# Nanobody substitutions against the sulfurtransferase TusA

The target is the sulfurtransferase TusA from Alphaproteobacteria: MKYAVENKEIILDTSGTECPIPVLKARKLSQNLKDGCIVKVIATDPLAEVDFKHYCEQSQYIYLDCKKEKEKFIIRYKFKKKSS

The starting nanobody, numbered sequentially along its chain: QVQLVESGGGLVQAGGSLRLSCAASRSDYHLYAMGWYRQAPGKQRELVADIYGASDTNYADSVKGRFTIARDNAKNTAYLQMNSLKPEDTAVYYCNAIRRAGRLEFLWGQGTQVTVSS

Predicted complex (target, then binder):
């Protein structure tokens, strides 16, 4: 399973993958997201934090934070649909 | 800078086929992934297909079994074979690529129109 919905956050587990796969999975997930939802990315690639900051910047999403928990990075951002 | 140039769009009748090409302006860059998005009038741009490496492909459910993506890594060129075309496939098709030049960089083409008449 690529993602699950919990507490109005959508979880995207990318554990065990490396750049650029976590961002590719996030782009596919975006096809089914509602405007304003929060995506919680679980990643093991140490580049994921930087990659998702850039992904959010170029996509005009809102990057929220990144926490390291044990051997994983937990990255959160807010999805935004383009107005046009 | 690297630019992506799409070609192969046009007008085709339902049931027909088209093959889109996307070439990077330079071949000395490493492109991690290439792909195709499309946008119909009044709709959001959506992922159609992408390919990572030589053969790791992913397709939107609406095109599975009808569209095939491939790439020539030596030429940084991607191809989208579109078979059994339907009017709902009408859209501007945009090539996309991912490269790393110190950081992830997302590249977009200008788009090529595909129109499928009934």
């Amino acid at each position: 399973m690529k993602y699950a919905v919990e507490n109005k956050e959508i979880i995207l587990d990318t554990s065990g993958t490396e750049c650029p796969i976590p961002v590719l999975k996030a782009r596919k997930l975006s096809q089914n997201l509602k405007d304003g939802c929060i995506v919680k990315v679980i990643a093991t690639d140490p580049l994921a934090e930087v990659d998702f900051k850039h992904y959010c910047e170029q996509s005009q999403y809102i990057y929220l934070d990144c926490k390291k928990e044990k051997e994983k990075f937990i990255i959160r951002y807010k999805f935004k649909k383009k107005s046009s | 800078q690297v630019q992506l140039v799409e070609s192969g769009g046009g007008l085709v009748q339902a049931g027909g086929s088209l093959r889109l090409s996307c070439a990077a302006s330079r071949s000395d860059y490493h492109l991690y992934a290439m792909g195709w998005y499309r946008q119909a009038p009044g709709k959001q741009r959506e992922l159609v297909a992408d390919i990572y490496g030589a053969s790791d492909t992913n397709y939107a459910d609406s095109v599975k079994g009808r569209f095939t993506i491939a790439r020539d890594n030596a030429k940084n060129t991607a191809y989208l074979q579109m078979n059994s075309l339907k009017p709902e496939d009408t859209a501007v098709y945009y090539c996309n690529a991912i490269r790393r030049a110190g950081r992830l960089e997302f590249l977009w083409g200008q788009g090529t129109q595909v129109t499928v008449s009934s």

Every structure and binding outcome described here is computed rather than measured.

## Round 1: D50E + N58W + N96D

Together, D50E + N58W + N96D are predicted to boost binding greatly. In CDR2, D50 only grazes the target's L24 and R27, whereas the longer E50 rests against L24 and forms salt bridges with R27 and K28. W58 lies against target K28, giving up the hydrogen bond that N58 makes there. In CDR3, D96 turns a hydrogen bond to target R27 into a salt bridge.

Acidic side chains plausibly suit this basic helix, though no single substitution can be credited. The variant becomes the parent sequence, the best design so far and the basis for further substitutions.

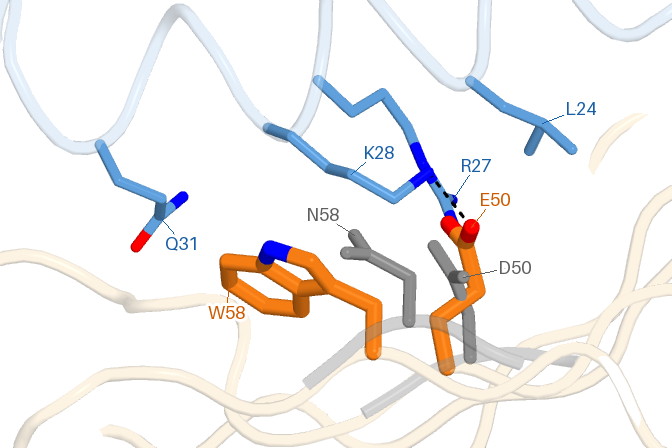
D50E and N58W near target L24, R27, K28 and Q31, with old side chains gray, new ones orange and target residues blue. Only one of the repeated predictions is pictured each time, with dashes for its possible hydrogen bonds; the text follows the consensus of the predictions, so the two can differ.

## Round 2: L104H

L104H, in CDR3, ranks lower than the parent sequence. Leucine touches the target's V23 and D51, and its backbone hydrogen-bonds to H54. Histidine contacts C19 and P20 and hydrogen-bonds to D51, but loses V23 and H54, while binder R100 loses its salt bridge to D51. The new polar contact apparently cannot replace leucine's fit.

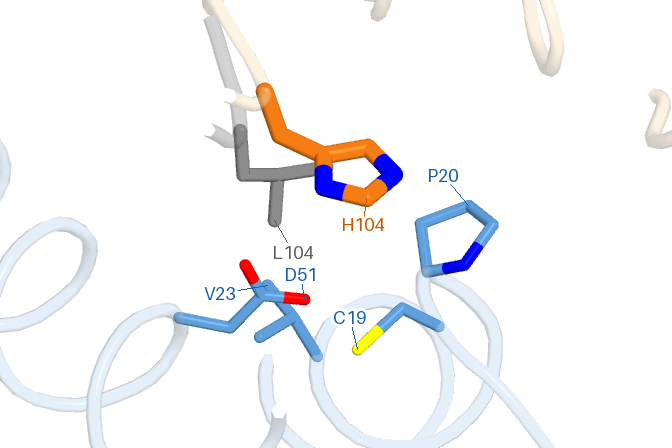
L104H with target C19, P20, V23 and D51.

## Round 3: F106G

Predicted affinity falls sharply with F106G. This CDR3 phenylalanine lies against the target's V23, H54, Y55 and Q58, and with glycine the nanobody can no longer be placed reliably. The ring probably acts as an anchor, although glycine may also loosen the loop.

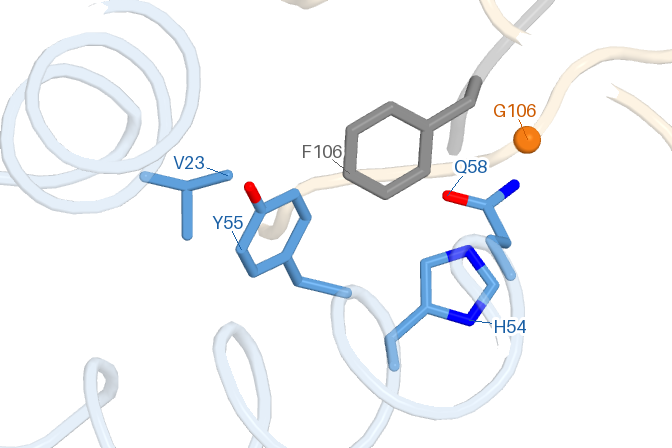
F106G with target V23, H54, Y55 and Q58.

## Round 4: Y52L

The modelled interface deteriorates with Y52L. The CDR2 tyrosine covers the target's P20, I21 and L24, while leucine reaches only I21 and L24. Binder R103 gains a hydrogen bond to target H54, but this nonpolar patch seems to prefer the broad ring.

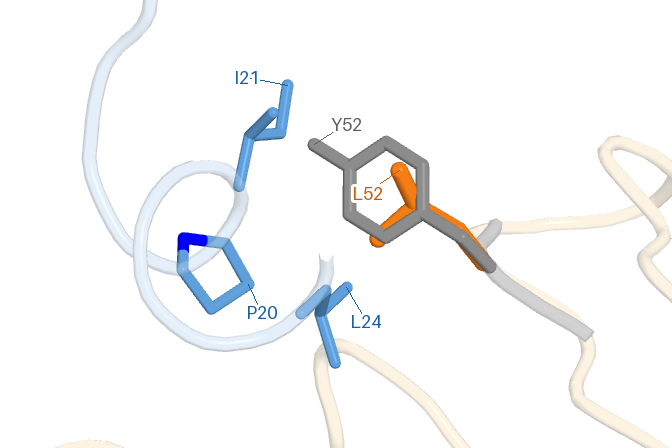
Y52L with target P20, I21 and L24.

## Round 5: Y32D

Y32D, in CDR1, is predicted to be helpful. Tyrosine touches the target's C19 and P20, and aspartate keeps only P20. Elsewhere, the binder's framework L47 settles against target R27 and K28, while binder R100 loses its salt bridge to D51. A small shift in seating may contribute, but the contacts do not clearly explain the gain. D32 joins the parent sequence.

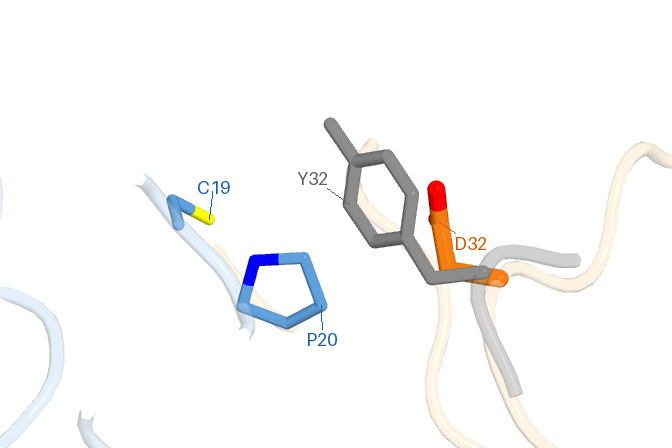
Y32D with target C19 and P20.

## Round 6: E50D + W58N + D96N

Restoring the starting residues with E50D + W58N + D96N is predicted to diminish binding greatly. D50 still pairs with target R27 but loses L24 and K28. N58 offers K28 a smaller surface, and N96 gives R27 only a neutral hydrogen bond. Binder Y37 regains its contact with R27, and R100 its salt bridge to target D51, without making up the loss. The round 1 set therefore still matters alongside D32.

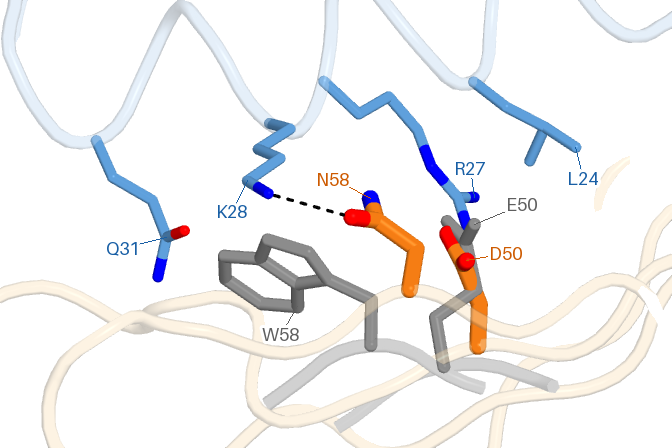
E50D and W58N with target L24, R27, K28 and Q31.

## Round 7: R103N

R103N is predicted to be harmless, ranking about level with the parent sequence. This CDR3 arginine has no consistent partner here, and asparagine leans against target H54 to no evident benefit. The position seems peripheral, and R103 stays.

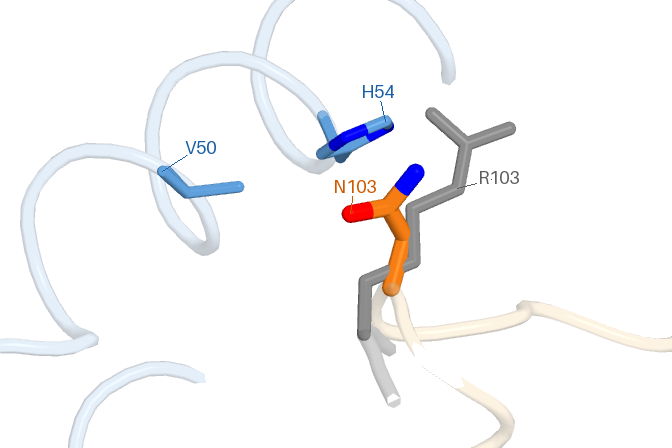
R103N with target V50 and H54.

## Round 8: D96G

D96G ranks far lower. The salt bridge to target R27 disappears, and glycine makes no stable contact in its place. Binder L47 also loses its packing against target R27 and Q31, and new contacts from binder Y37, I98 and R100 do not compensate. With position 96 changed alone, the result suggests that its charge pair is central, though added backbone flexibility could contribute.

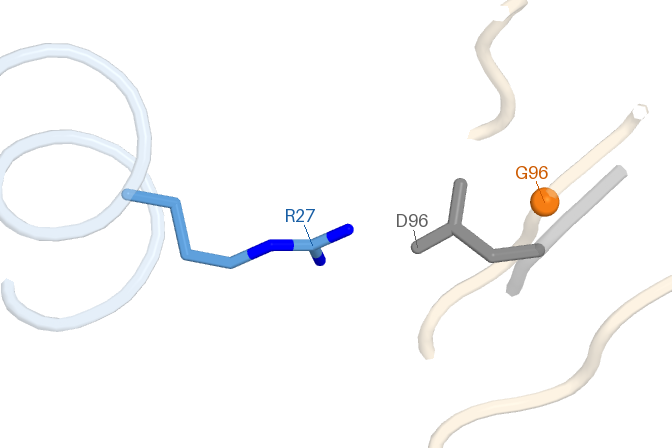
D96G with target R27.

## Round 9: L104P

With L104P, the modelled interface deteriorates markedly. In the present parent sequence, leucine touches the target's C19, P20, V23 and D51. Proline keeps C19, D51 and the backbone hydrogen bond to H54, and also rests against H54, but loses P20 and V23. Its short ring probably underfills the site and may constrain CDR3.

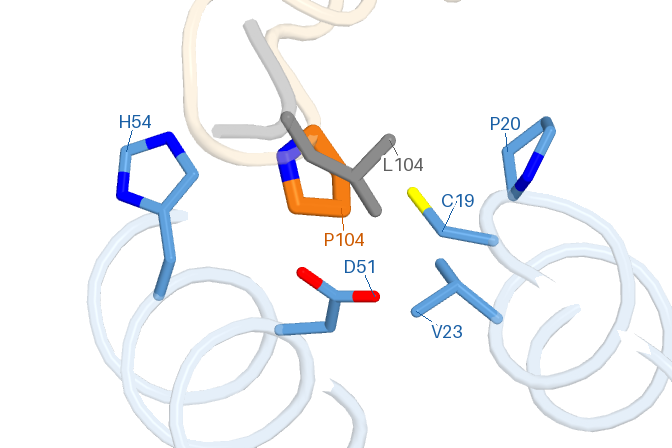
L104P with target C19, P20, V23, D51 and H54.

## Round 10: R100F

Predicted affinity is essentially unchanged by R100F. The CDR3 arginine touches target C19, and phenylalanine keeps that contact while adding the target's L47. Neither the charge nor the extra nonpolar contact appears decisive, so R100 is retained.

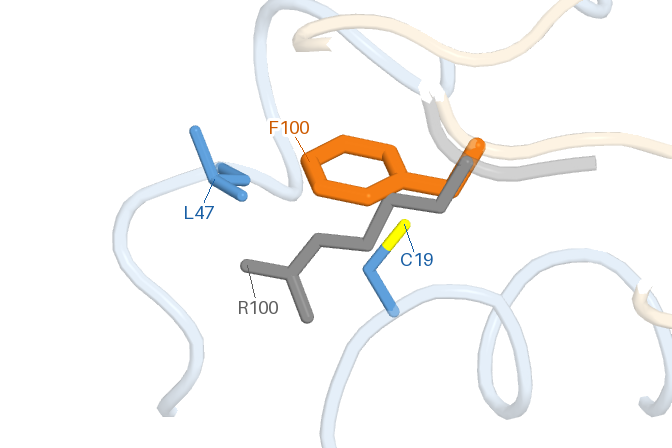
R100F with target C19 and L47.

## Round 11: I98Y

I98Y, also in CDR3, is predicted to be harmful. Isoleucine rests against target R27, while tyrosine spreads across V23, L24 and R27. The wider contact does not explain the loss, though a bulky ring could crowd the neighboring interactions around R27.

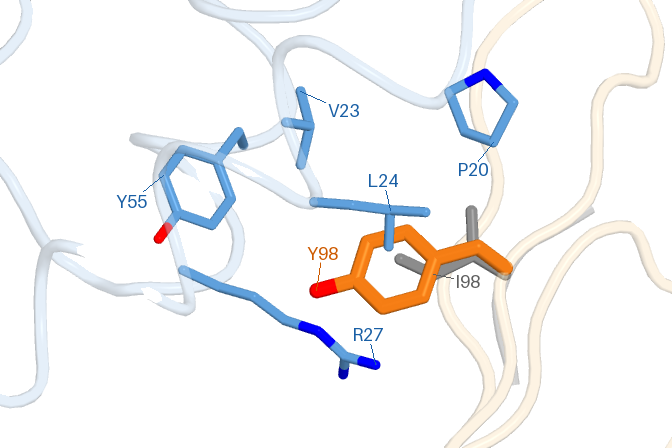
I98Y with target P20, V23, L24, R27 and Y55.

## Round 12: W58Y

W58Y ranks below the parent sequence. Either ring lies against target K28, but with tyrosine the binder's Q44 loses its contact with target K81, and its L47 leaves R27, which binder Y37 now engages. Tryptophan's larger face may cover the lysine's aliphatic stem better and steady the framework's position.

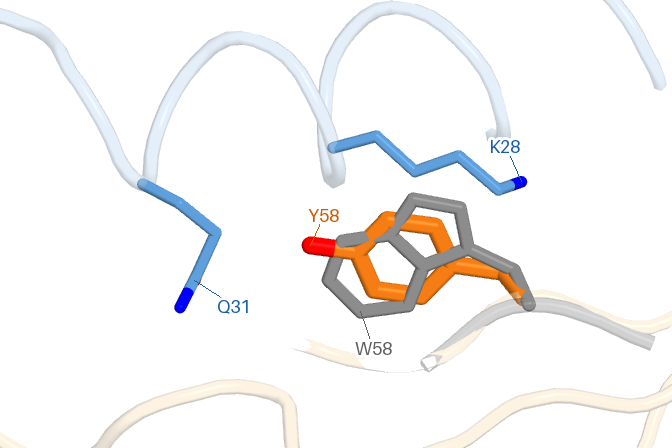
W58Y with target K28 and Q31.

## Round 13: W58Y + R100V + F106Q

Predicted affinity falls steeply with W58Y + R100V + F106Q. The original residues contact the target's K28, its C19 and the patch around Y55, respectively, but the variant yields no dependable binding geometry. Losing the F106 ring is a likely cause given round 3, although W58Y is unfavorable alone and the effects cannot be separated.

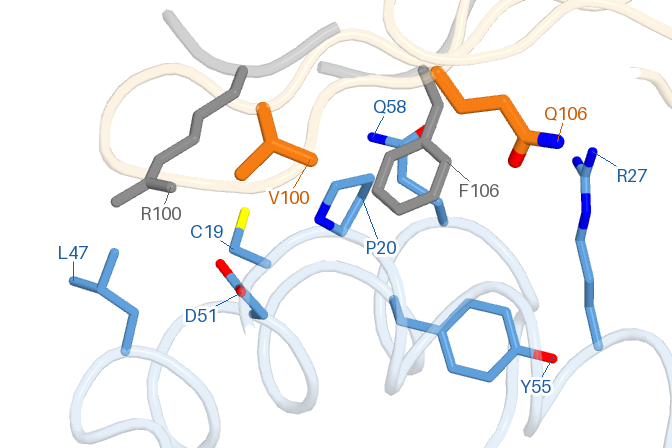
F106Q and R100V laid onto the earlier design's pose, with target C19, P20, R27, L47, D51, Y55 and Q58.

## Round 14: D32P

D32P is predicted to diminish binding. Both residues touch target P20, so direct contact says little about the difference. Binder I98 gains target L24, while binder L47 loses R27, reversing part of the shift in round 5. Since both tyrosine and proline trail aspartate, its charge or its effect on CDR1 shape may matter.

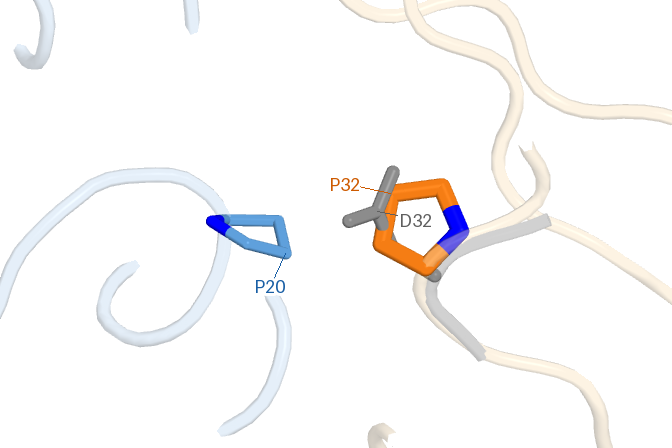
D32P with target P20.

## Round 15: E50M

The modelled interface deteriorates on introducing E50M. Methionine preserves contact with the target's L24 and lies along K28, but cannot form glutamate's salt bridges to R27 and K28. Because the side chains are similar in length, the comparison points to the value of the negative charge.

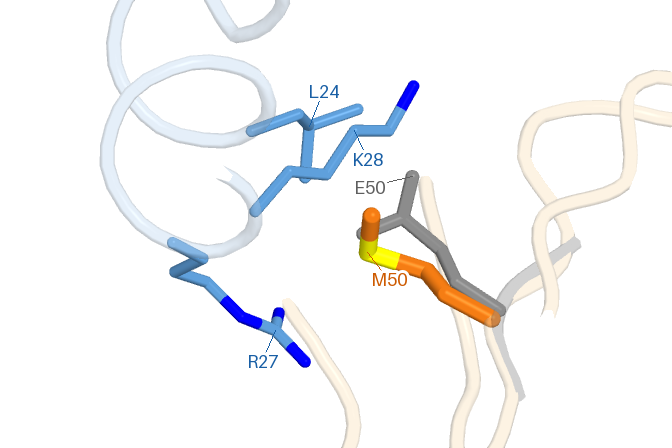
E50M with target L24, R27 and K28.

## Round 16: E50G + I98P + L104F

The combination E50G + I98P + L104F ranks far lower, and no trustworthy complex emerges. It removes the carboxylate facing target R27 and K28, puts a rigid proline into CDR3, and enlarges the residue beside target P20 and V23. Any of these could be damaging, and their shares are unknown.

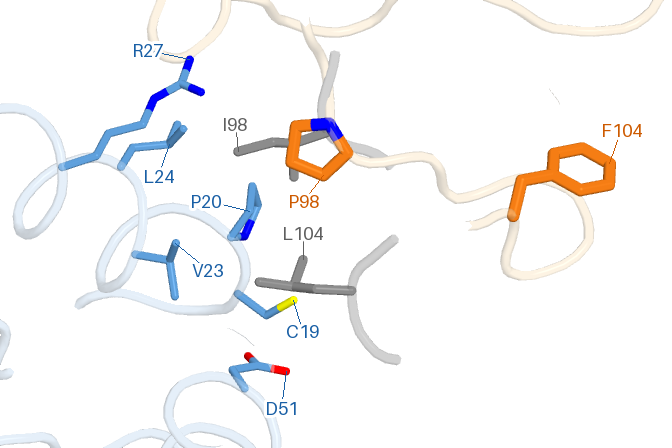
L104F and I98P laid onto the earlier design's pose, with target C19, P20, V23, L24, R27 and D51.

## Round 17: L104Y

L104Y is predicted to be very harmful. Tyrosine keeps the target's V23 and D51 but leaves C19 and P20 for H54 and Y55, hydrogen-bonding to the Y55 backbone. Binder F106 loses H54, suggesting that the new ring intrudes on its site. Histidine, proline and tyrosine all seem to fit here less well than leucine.

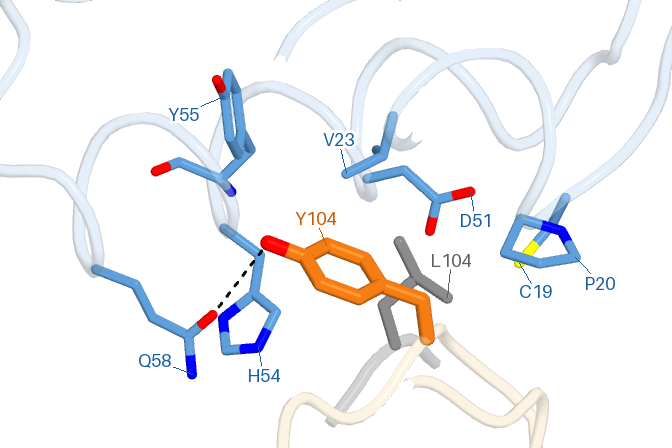
L104Y with target C19, P20, V23, D51, H54, Y55 and Q58.

## Round 18: F106V

Predicted affinity falls with F106V. Valine touches target Q58 and makes a backbone hydrogen bond to it, but loses V23, H54 and Y55. The drop is milder than with glycine, consistent with a small hydrophobic side chain doing only part of the ring's job.

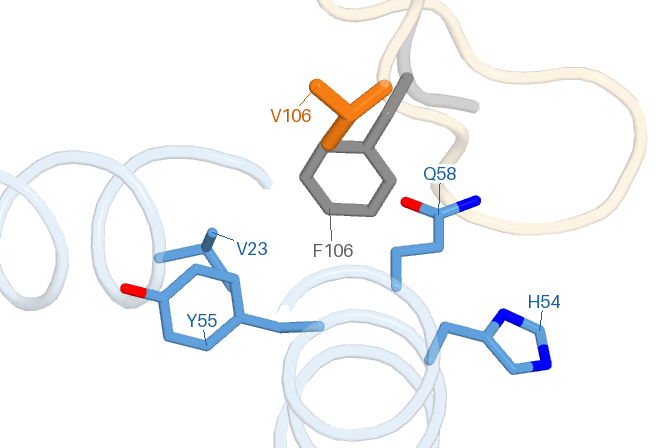
F106V with target V23, H54, Y55 and Q58.

## Round 19: A33V

A33V, in CDR1, is predicted to boost binding. Both alanine and valine touch target L24, and the only contact to change is binder L47's with target K28, which is lost. Valine's additional methyl groups probably fill the space against L24 more snugly. The substitution is kept.

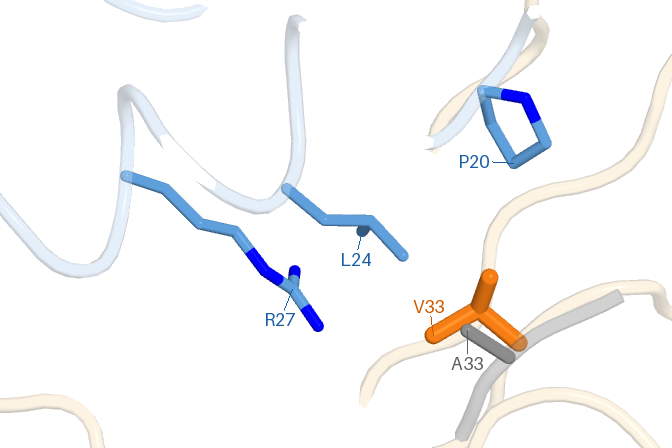
A33V with target P20, L24 and R27.

## The resulting design

The best design overall carries Y32D + A33V + D50E + N58W + N96D. It ranks far higher than the starting nanobody, and its interface is predicted with confidence.

Its sequence is: QVQLVESGGGLVQAGGSLRLSCAASRSDYHLDVMGWYRQAPGKQRELVAEIYGASDTWYADSVKGRFTIARDNAKNTAYLQMNSLKPEDTAVYYCDAIRRAGRLEFLWGQGTQVTVSS

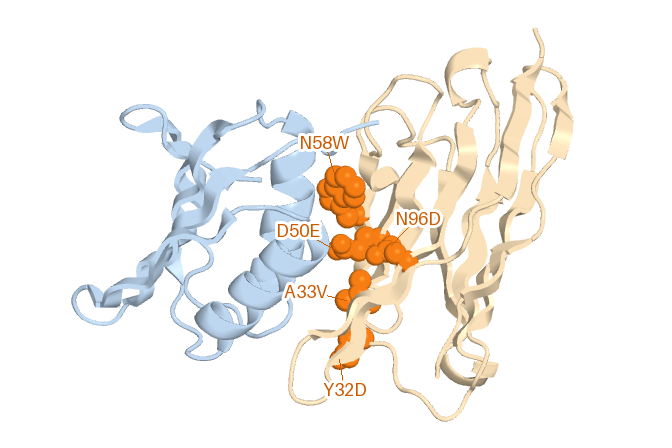
The whole final complex, with the target pale blue, the binder pale orange and side chains that differ from the start shown as orange spheres.

## What this target wants from a binder

Against the target's basic R27 and K28, the predictions favor acidic side chains: binder E50 reaching both, and D96 paired with R27. Tryptophan is preferred over tyrosine at position 58, alongside K28.

The neighboring nonpolar surface favors well-matched shapes. Binder Y52 spans target P20, I21 and L24, and V33 meets L24. Binder L104 fits among target C19, P20, V23 and D51, while the F106 ring covers V23, H54, Y55 and Q58.

Aspartate is favored at binder position 32 for unclear reasons, as it has no steady target contact in the final model. Positions 100 and 103 tolerate the single substitutions tried.

The predictions argue against removing the charge at binder positions 50 or 96, shrinking 52, 58 or 106, putting a bulky ring at 98, or replacing L104 with a ring or proline. Added contacts alone are a poor guide, since several variants gain them and still rank lower.